The target is a DUF2187 domain-containing protein from Lysinibacillus.

Target sequence: MLGNLPPMKFNLGEKVRFTFNGHELVGIVKIADFGGSFEHDYHSYDIFAEDGCFYKHIPEEACRTAE

Starting minibinder sequence: SRERREALEAVRELKKIVKKQAKGEASDAELERYLNLMKILKEYYKLVKGKPRLRKALREVFPPNGMTAKEEMKALKELERVLEEEQ

Backbone model:
């Protein structure tokens, strides 16, 4: 249970576009989160990007569909 | 304390998994274990309200704008060091 957050927008295995440090990346959701950081409630994702790197705790607001 | 010991053990296991993640080698089972270990740290954060250095080190493992797995490894090493010093 992720508290009072709305349903997650993205699922495990979904291809997403996301912003990290001002750069747009594309990857596959490998972990869907559990209510965000230790102090704030939001959804986040761990994403294995096409650049071969794993990006951790990417907030949902930084993610969108990979259309 | 028992809670500190559990948190320290969780950090040590997390480091092993994140090292594999940084190489693209973590299994699905290891990623599920990662989630359970992070839950342990989130619960521990609620318990240590009077320890600002420890709370900062815990927060750095899960920053609000994300991080790479390599950056997470550095944060976990720092958290481990702080946990060992805050006995």
């Amino acid at each position: 249970m992720l508290g009072n957050l709305p349903p997650m927008k993205f699922n495990l295995g979904e291809k997403v576009r996301f912003t990290f440090n001002g750069h747009e990346l594309v990857g596959i959701v490998k972990i869907a989160d559990f209510g965000g950081s230790f102090e704030h409630d939001y959804h986040s994702y761990d994403i294995f990007a096409e650049d071969g790197c794993f990006y951790k705790h990417i907030p949902e607001e930084a993610c969108r569909t990979a259309e | 304390s028992r809670e500190r010991r559990e948190a320290l053990e969780a950090v040590r296991e997390l480091k092993k998994i994140v090292k594999k993640q940084a190489k693209g080698e973590a299994s699905d089972a290891e990623l599920e274990r990662y989630l359970n270990l992070m839950k342990i740290l989130k619960e521990y954060y609620k318990l240590v309200k009077g320890k600002p250095r420890l709370r900062k080190a815990l927060r750095e493992v899960f920053p609000p704008n994300g991080m790479t797995a390599k950056e997470e490894m550095k944060a976990l090493k720092e958290l481990e060091r702080v946990l060992e010093e805050e006995q």

None of these binders has been made or tested, so every structure and every effect on binding is a computed prediction.

## Mutant 1: Y34F

What happens when Y34F removes a hydroxyl group from helix 2 of the binder?

Result: The mutation is predicted to be neutral, and the starting design remains the current lead. Phenylalanine still lies against target I31, K56 and H57, but the hydrogen bond to H57 is lost, as is the packing of binder L41 against target F38. The ring seems to matter more than its hydroxyl.

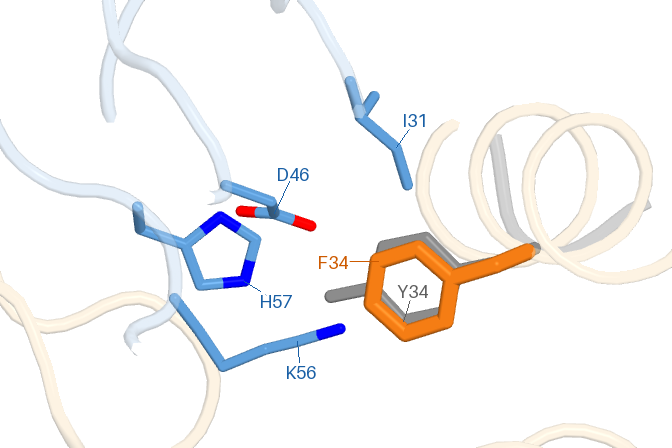
Y34F, with the old side chain in gray, the new one in orange, and target I31, D46, K56 and H57 in blue. Throughout, dashed lines are the polar contacts of just the one model drawn; a bond that most other predictions lack is treated as absent in the text.

## Mutant 2: L31N

How does the design respond when L31N puts a polar amide in place of a leucine in helix 2?

Result: This mutant ranks far higher and becomes the current lead, so N31 is carried forward. Both side chains rest against target I31, and the contacts do not explain the gain. One possibility is that the site is partly exposed to water and suits a compact polar group better than a hydrophobic one.

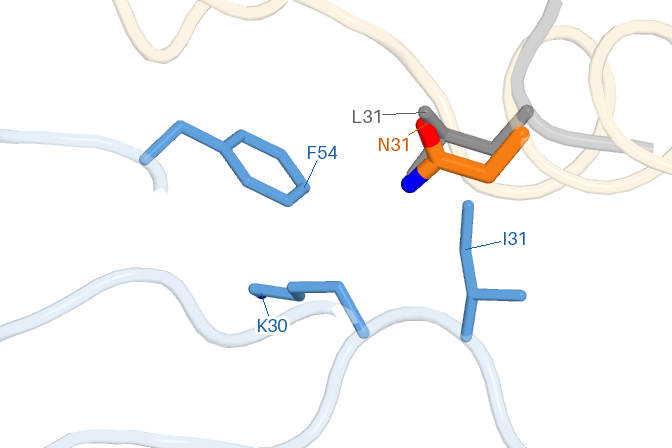
L31N with target K30, I31 and F54.

## Mutant 3: L35F

L35F brings an aromatic ring into helix 2. What is the effect?

Result: The rank is about the same, and L35 stays. Leucine contacts target I31 and F34, while phenylalanine keeps these and also reaches target D33. There appears to be room for a larger hydrophobic group, but little reward for filling it.

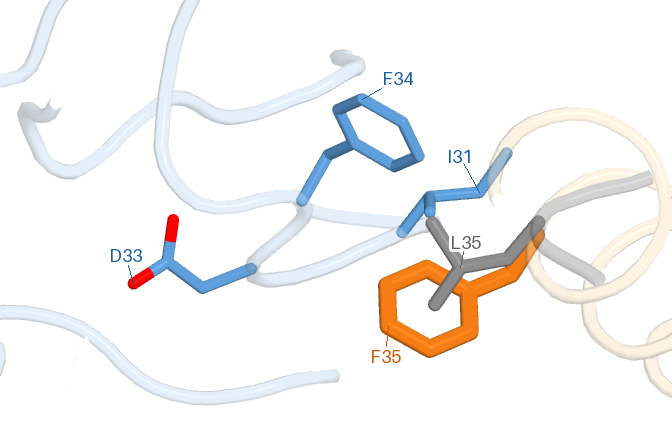
L35F beside target I31, D33 and F34.

## Mutant 4: E72Q

What follows when E72Q removes a negative charge from helix 4 while preserving the side chain's shape?

Result: E72Q is predicted to diminish binding and is not kept. Glutamate forms a salt bridge with target K56 and a hydrogen bond to target H57. Glutamine still lies against K56 and hydrogen-bonds to it, but has neither the charge pairing nor the bond to H57. Binder V61 also loses its backbone hydrogen bond to H57, and binder M67 its packing there, so the cost may reflect a wider loosening around that histidine.

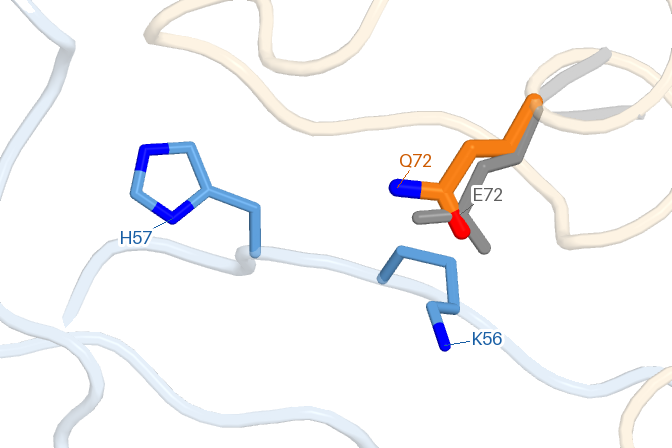
E72Q with target K56 and H57.

## Mutant 5: A69K

In helix 4, A69K replaces a methyl group with a long, positively charged side chain. How does the mutant compare?

Result: It ranks far lower than the current lead, which keeps A69. Lysine retains the backbone hydrogen bond with target F54, leans on that residue and forms a salt bridge with target D46, while binder G66 gains a backbone bond with target H57. However, target K56 loses its contact with position 69 and its hydrogen bond from binder Q21, and H57 loses its links to binder V61 and M67. The long side chain probably disturbs a close fit, at a cost the new salt bridge cannot repay.

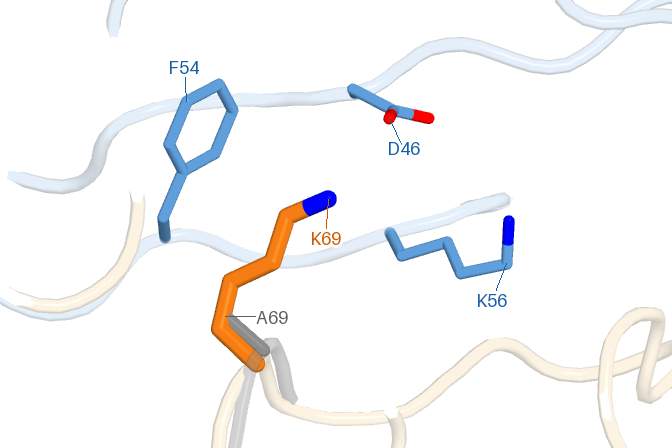
A69K among target D46, F54 and K56.

## Mutant 6: F62K

What does F62K do by exchanging an aromatic ring for a charge in the loop after helix 3?

Result: The exchange is predicted to be neutral, and F62 is retained. In the current lead, the ring contacts target F34 and F38. Lysine runs along target S37, F38 and H57, forms a salt bridge with D33 and hydrogen-bonds to the G36 backbone. Binder K42 gains a salt bridge with target D41, while binder L35 loses contact with target F34. The polar gains may offset the lost hydrophobic packing.

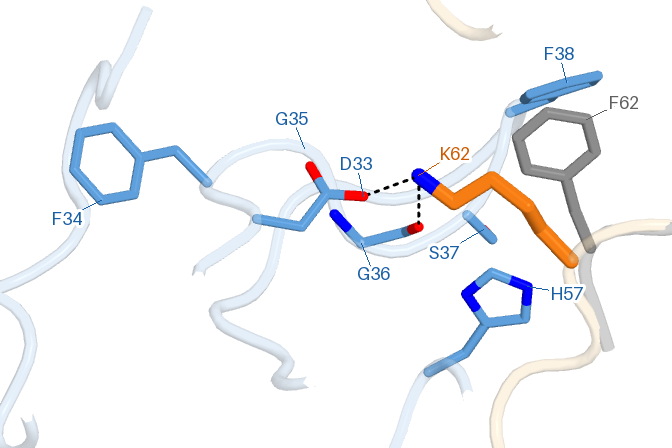
F62K with target D33, F34, G36, S37, F38 and H57.

## Mutant 7: A22E

How does adding a carboxylate to helix 1 through A22E affect the design?

Result: Predicted binding is essentially unchanged, so A22 remains. Alanine has no consistent contact with the target, and glutamate only grazes target G52. The position is probably too peripheral for the charge to count.

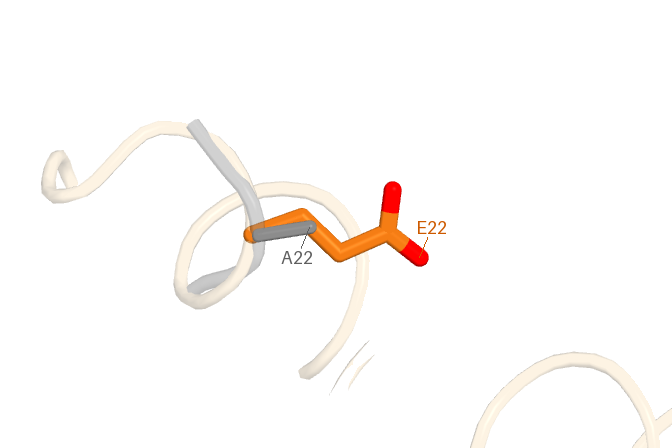
A22E, with no target residue near enough to be drawn.

## Mutant 8: N65M

N65M makes a residue in the binder's loop longer and more hydrophobic. Where does this mutant rank?

Result: It is roughly level with the current lead and is not adopted. Like asparagine, methionine only brushes target F20, H57, I58 and P59, and elsewhere binder L35 loses contact with target F34. A hydrophobic group generally pays off when it is buried, which does not seem to happen here.

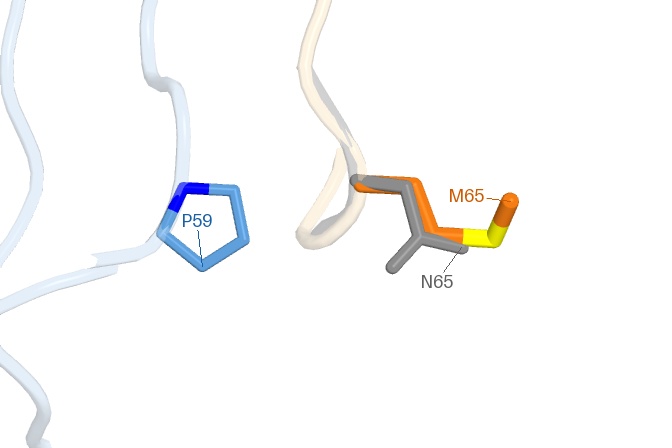
N65M near target P59.

## Mutant 9: E72L

What is the effect of E72L, which places a nonpolar side chain at this helix 4 position?

Result: E72L is predicted to be neutral, and the current lead keeps glutamate. Leucine stays against target K56 but gives up the salt bridge and the hydrogen bond to target H57, while binder Y34 gains a hydrogen bond to target D46. The salt bridge therefore looks dispensable, and charge loss alone cannot explain E72Q. Unlike that mutant, this one preserves the contacts of binder V61 and M67 with H57, which may account for the difference.

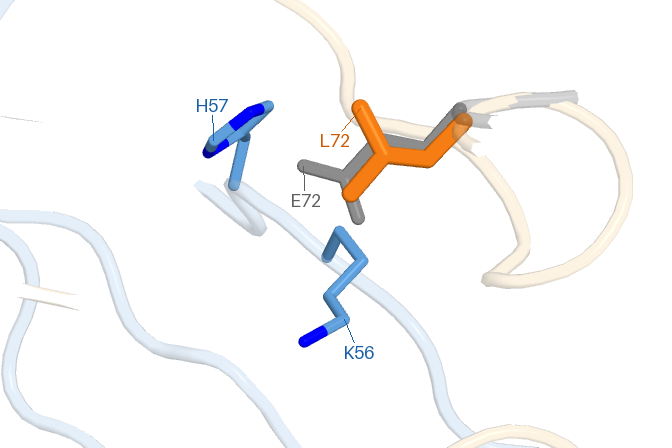
E72L beside target K56 and H57.

## Mutant 10: V61L

V61L lengthens a hydrophobic side chain in helix 3. How does the design fare?

Result: The rank hardly moves, and the mutation is left behind. Either residue bonds to target H57 through its backbone, which may be why the extra carbon makes little difference. Binder M67 stops packing against target K56 and H57, with no evident net cost.

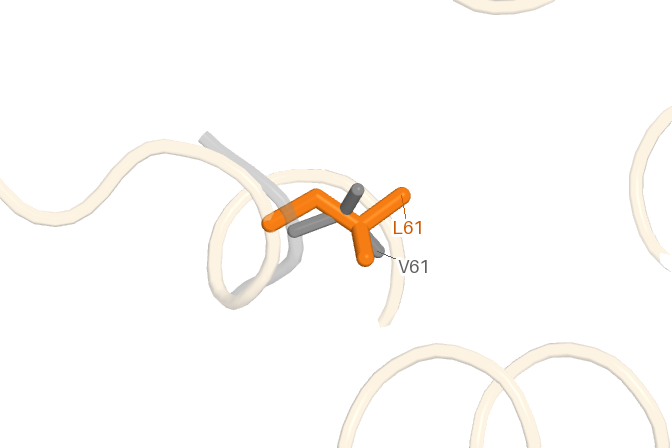
V61L, with no target residue within drawing range.

## Mutant 11: N31Y

What happens when N31Y installs a large aromatic side chain in helix 2?

Result: The mutation is predicted to be deleterious, so N31 stays. Asparagine contacts target I31, whereas tyrosine spreads across target K30, I31 and F54. A wider footprint is thus no guarantee of a higher rank. Together with the leucine comparison, this suggests that the site disfavors bulky, largely hydrophobic groups.

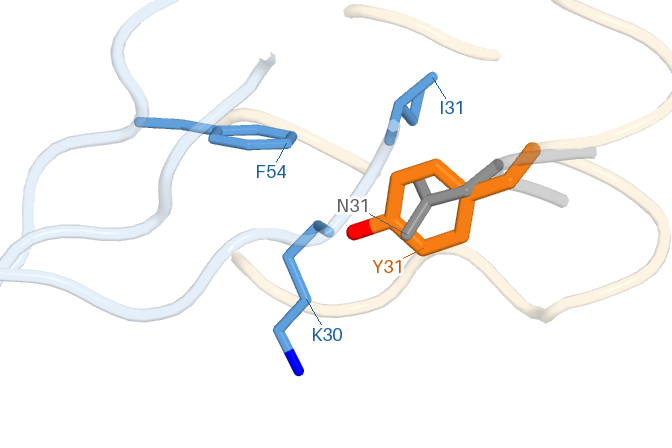
N31Y with target K30, I31 and F54.

## Mutant 12: L41F

Farther along helix 2, L41F swaps a branched side chain for a ring. What does that do to the prediction?

Result: The swap is predicted to be neutral and is not carried forward. In the current lead, leucine makes only glancing contact with target F38, and phenylalanine does the same. The added bulk apparently finds no further target surface to cover.

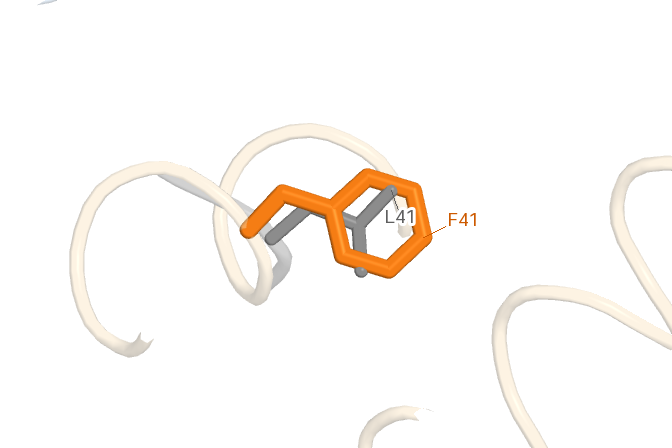
L41F, with no target residue close enough to appear.

## Mutant 13: N31E

How does N31E, with its slightly longer and negatively charged side chain, compare in helix 2?

Result: It ranks lower, and asparagine is again retained. Both residues sit against target I31, so the contacts offer no explanation. Since leucine, tyrosine and glutamate all trail asparagine, a reasonable inference is that polarity alone is insufficient and that the side chain should also be small or uncharged.

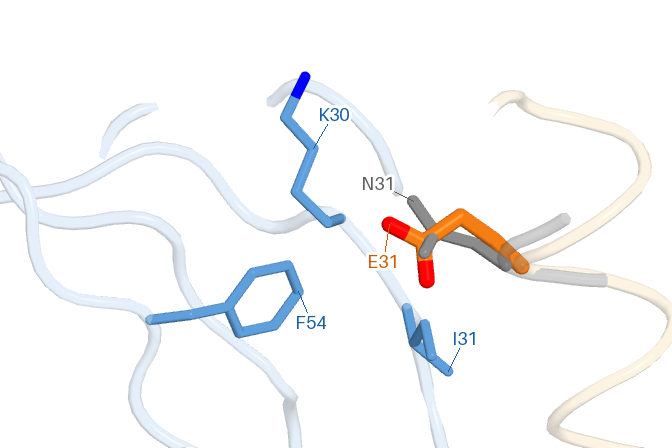
N31E alongside target K30, I31 and F54.

## Mutant 14: T68V

T68V replaces a hydroxyl with a methyl group in the loop just before helix 4. What is the outcome?

Result: Valine is predicted to diminish binding, and T68 stays. Both residues lie against target F20 and Y55, leaving the drop unexplained by contacts. A threonine just ahead of a helix often caps it by hydrogen-bonding to exposed backbone amides, so the hydroxyl may help hold the binder's own shape.

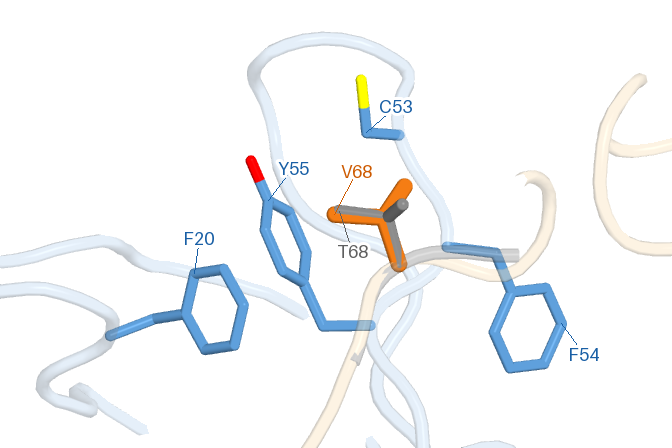
T68V with target F20, C53, F54 and Y55.

## Mutant 15: V61T

V61T replaces a methyl group with a hydroxyl in helix 3. What is the outcome?

Result: Threonine is predicted to boost binding, and this mutant becomes the current lead, carrying L31N+V61T. The backbone hydrogen bond to target H57 persists. Elsewhere, binder K42 gains a salt bridge with target D33, and binder L35 loses contact with target F34. Given that leucine is neutral here, the small polar side chain may act indirectly, by changing how the binder settles on the target.

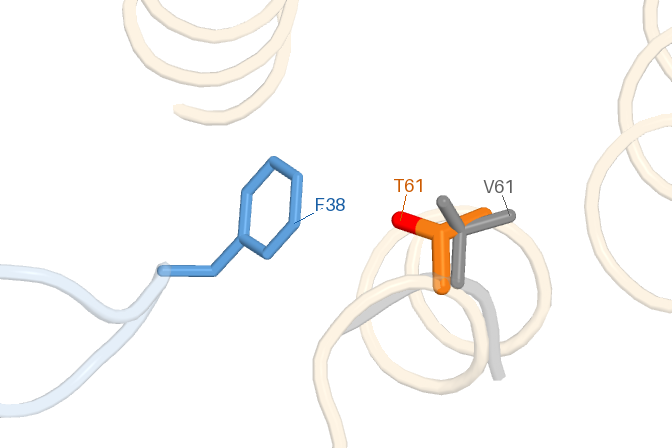
V61T near target F38.

## Mutant 16: Q21F

What comes of Q21F, which trades an amide in helix 1 for an aromatic ring?

Result: The mutant ranks lower than the current lead, so Q21 is kept. Glutamine lies against target F54 and hydrogen-bonds to target K56. Phenylalanine touches target I31, F54 and K56 but cannot make that bond. Binder Y34 gains packing and a hydrogen bond with target H57, while binder A69 loses contact with K56. As with A69K, disturbing the arrangement around K56 seems to outweigh the new contacts.

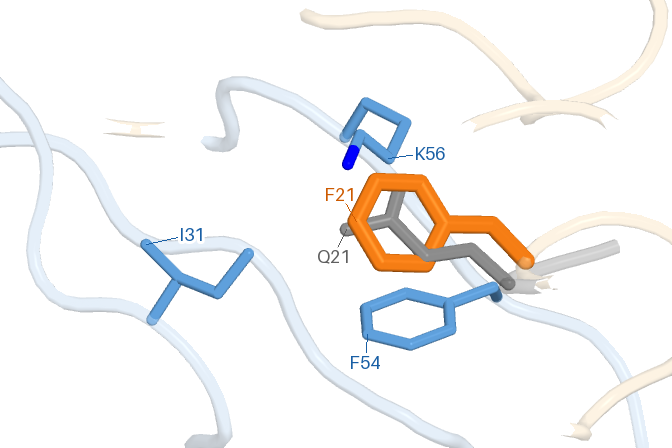
Q21F with target I31, F54 and K56.

## The final design and what the target wants

The best design overall is L31N+V61T, which ranks far higher than the start and has a confidently predicted interface.

Final sequence: SRERREALEAVRELKKIVKKQAKGEASDAENERYLNLMKILKEYYKLVKGKPRLRKALRETFPPNGMTAKEEMKALKELERVLEEEQ

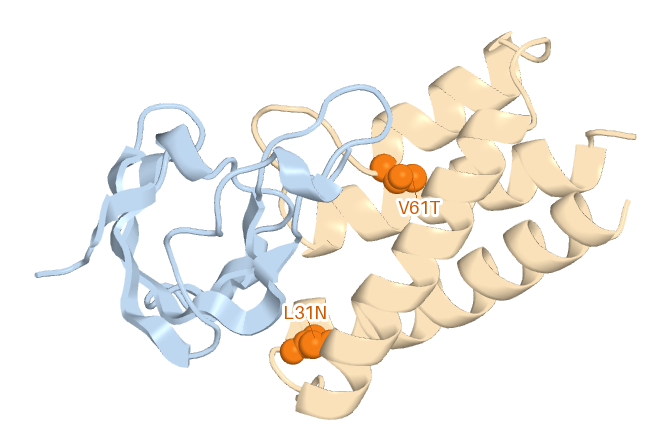
The whole final complex, with the target in pale blue, the binder in pale orange, and the side chains changed by L31N+V61T as orange spheres.

In the model, one part of the interface centers on target F54 through H57. Binder M67 and A69 pair their backbones with those of target K56 and F54, respectively, and the backbone of binder T61 bonds to target H57. Binder Q21, Y34 and E72 gather around target K56, while binder T68 covers target F20 and Y55.

The other part runs from target I31 to E39. Binder N31, Y34 and L35 meet target I31, and binder M38, L41, K42, Y45, L58 and F62 surround target F38. Binder K42 forms a salt bridge with target D33, as binder R55 does with target E39. Many of these residues are never mutated, so their importance is inferred from structure alone.

The predictions favor a small, uncharged polar residue at binder position 31, threonine at 61 and 68, alanine over lysine at 69, and a hydrogen-bonding glutamine over phenylalanine at 21. They accept either tyrosine or phenylalanine at 34, leucine or phenylalanine at 35 and 41, phenylalanine or lysine at 62, and glutamate or leucine at 72. The mutations at peripheral positions 22 and 65 bring no gain.

The predictions disfavor leucine, tyrosine or glutamate at 31, valine at 68 and glutamine at 72. More broadly, they argue against larger side chains that win new contacts at the expense of the hydrogen bonds and close fit around target K56 and H57.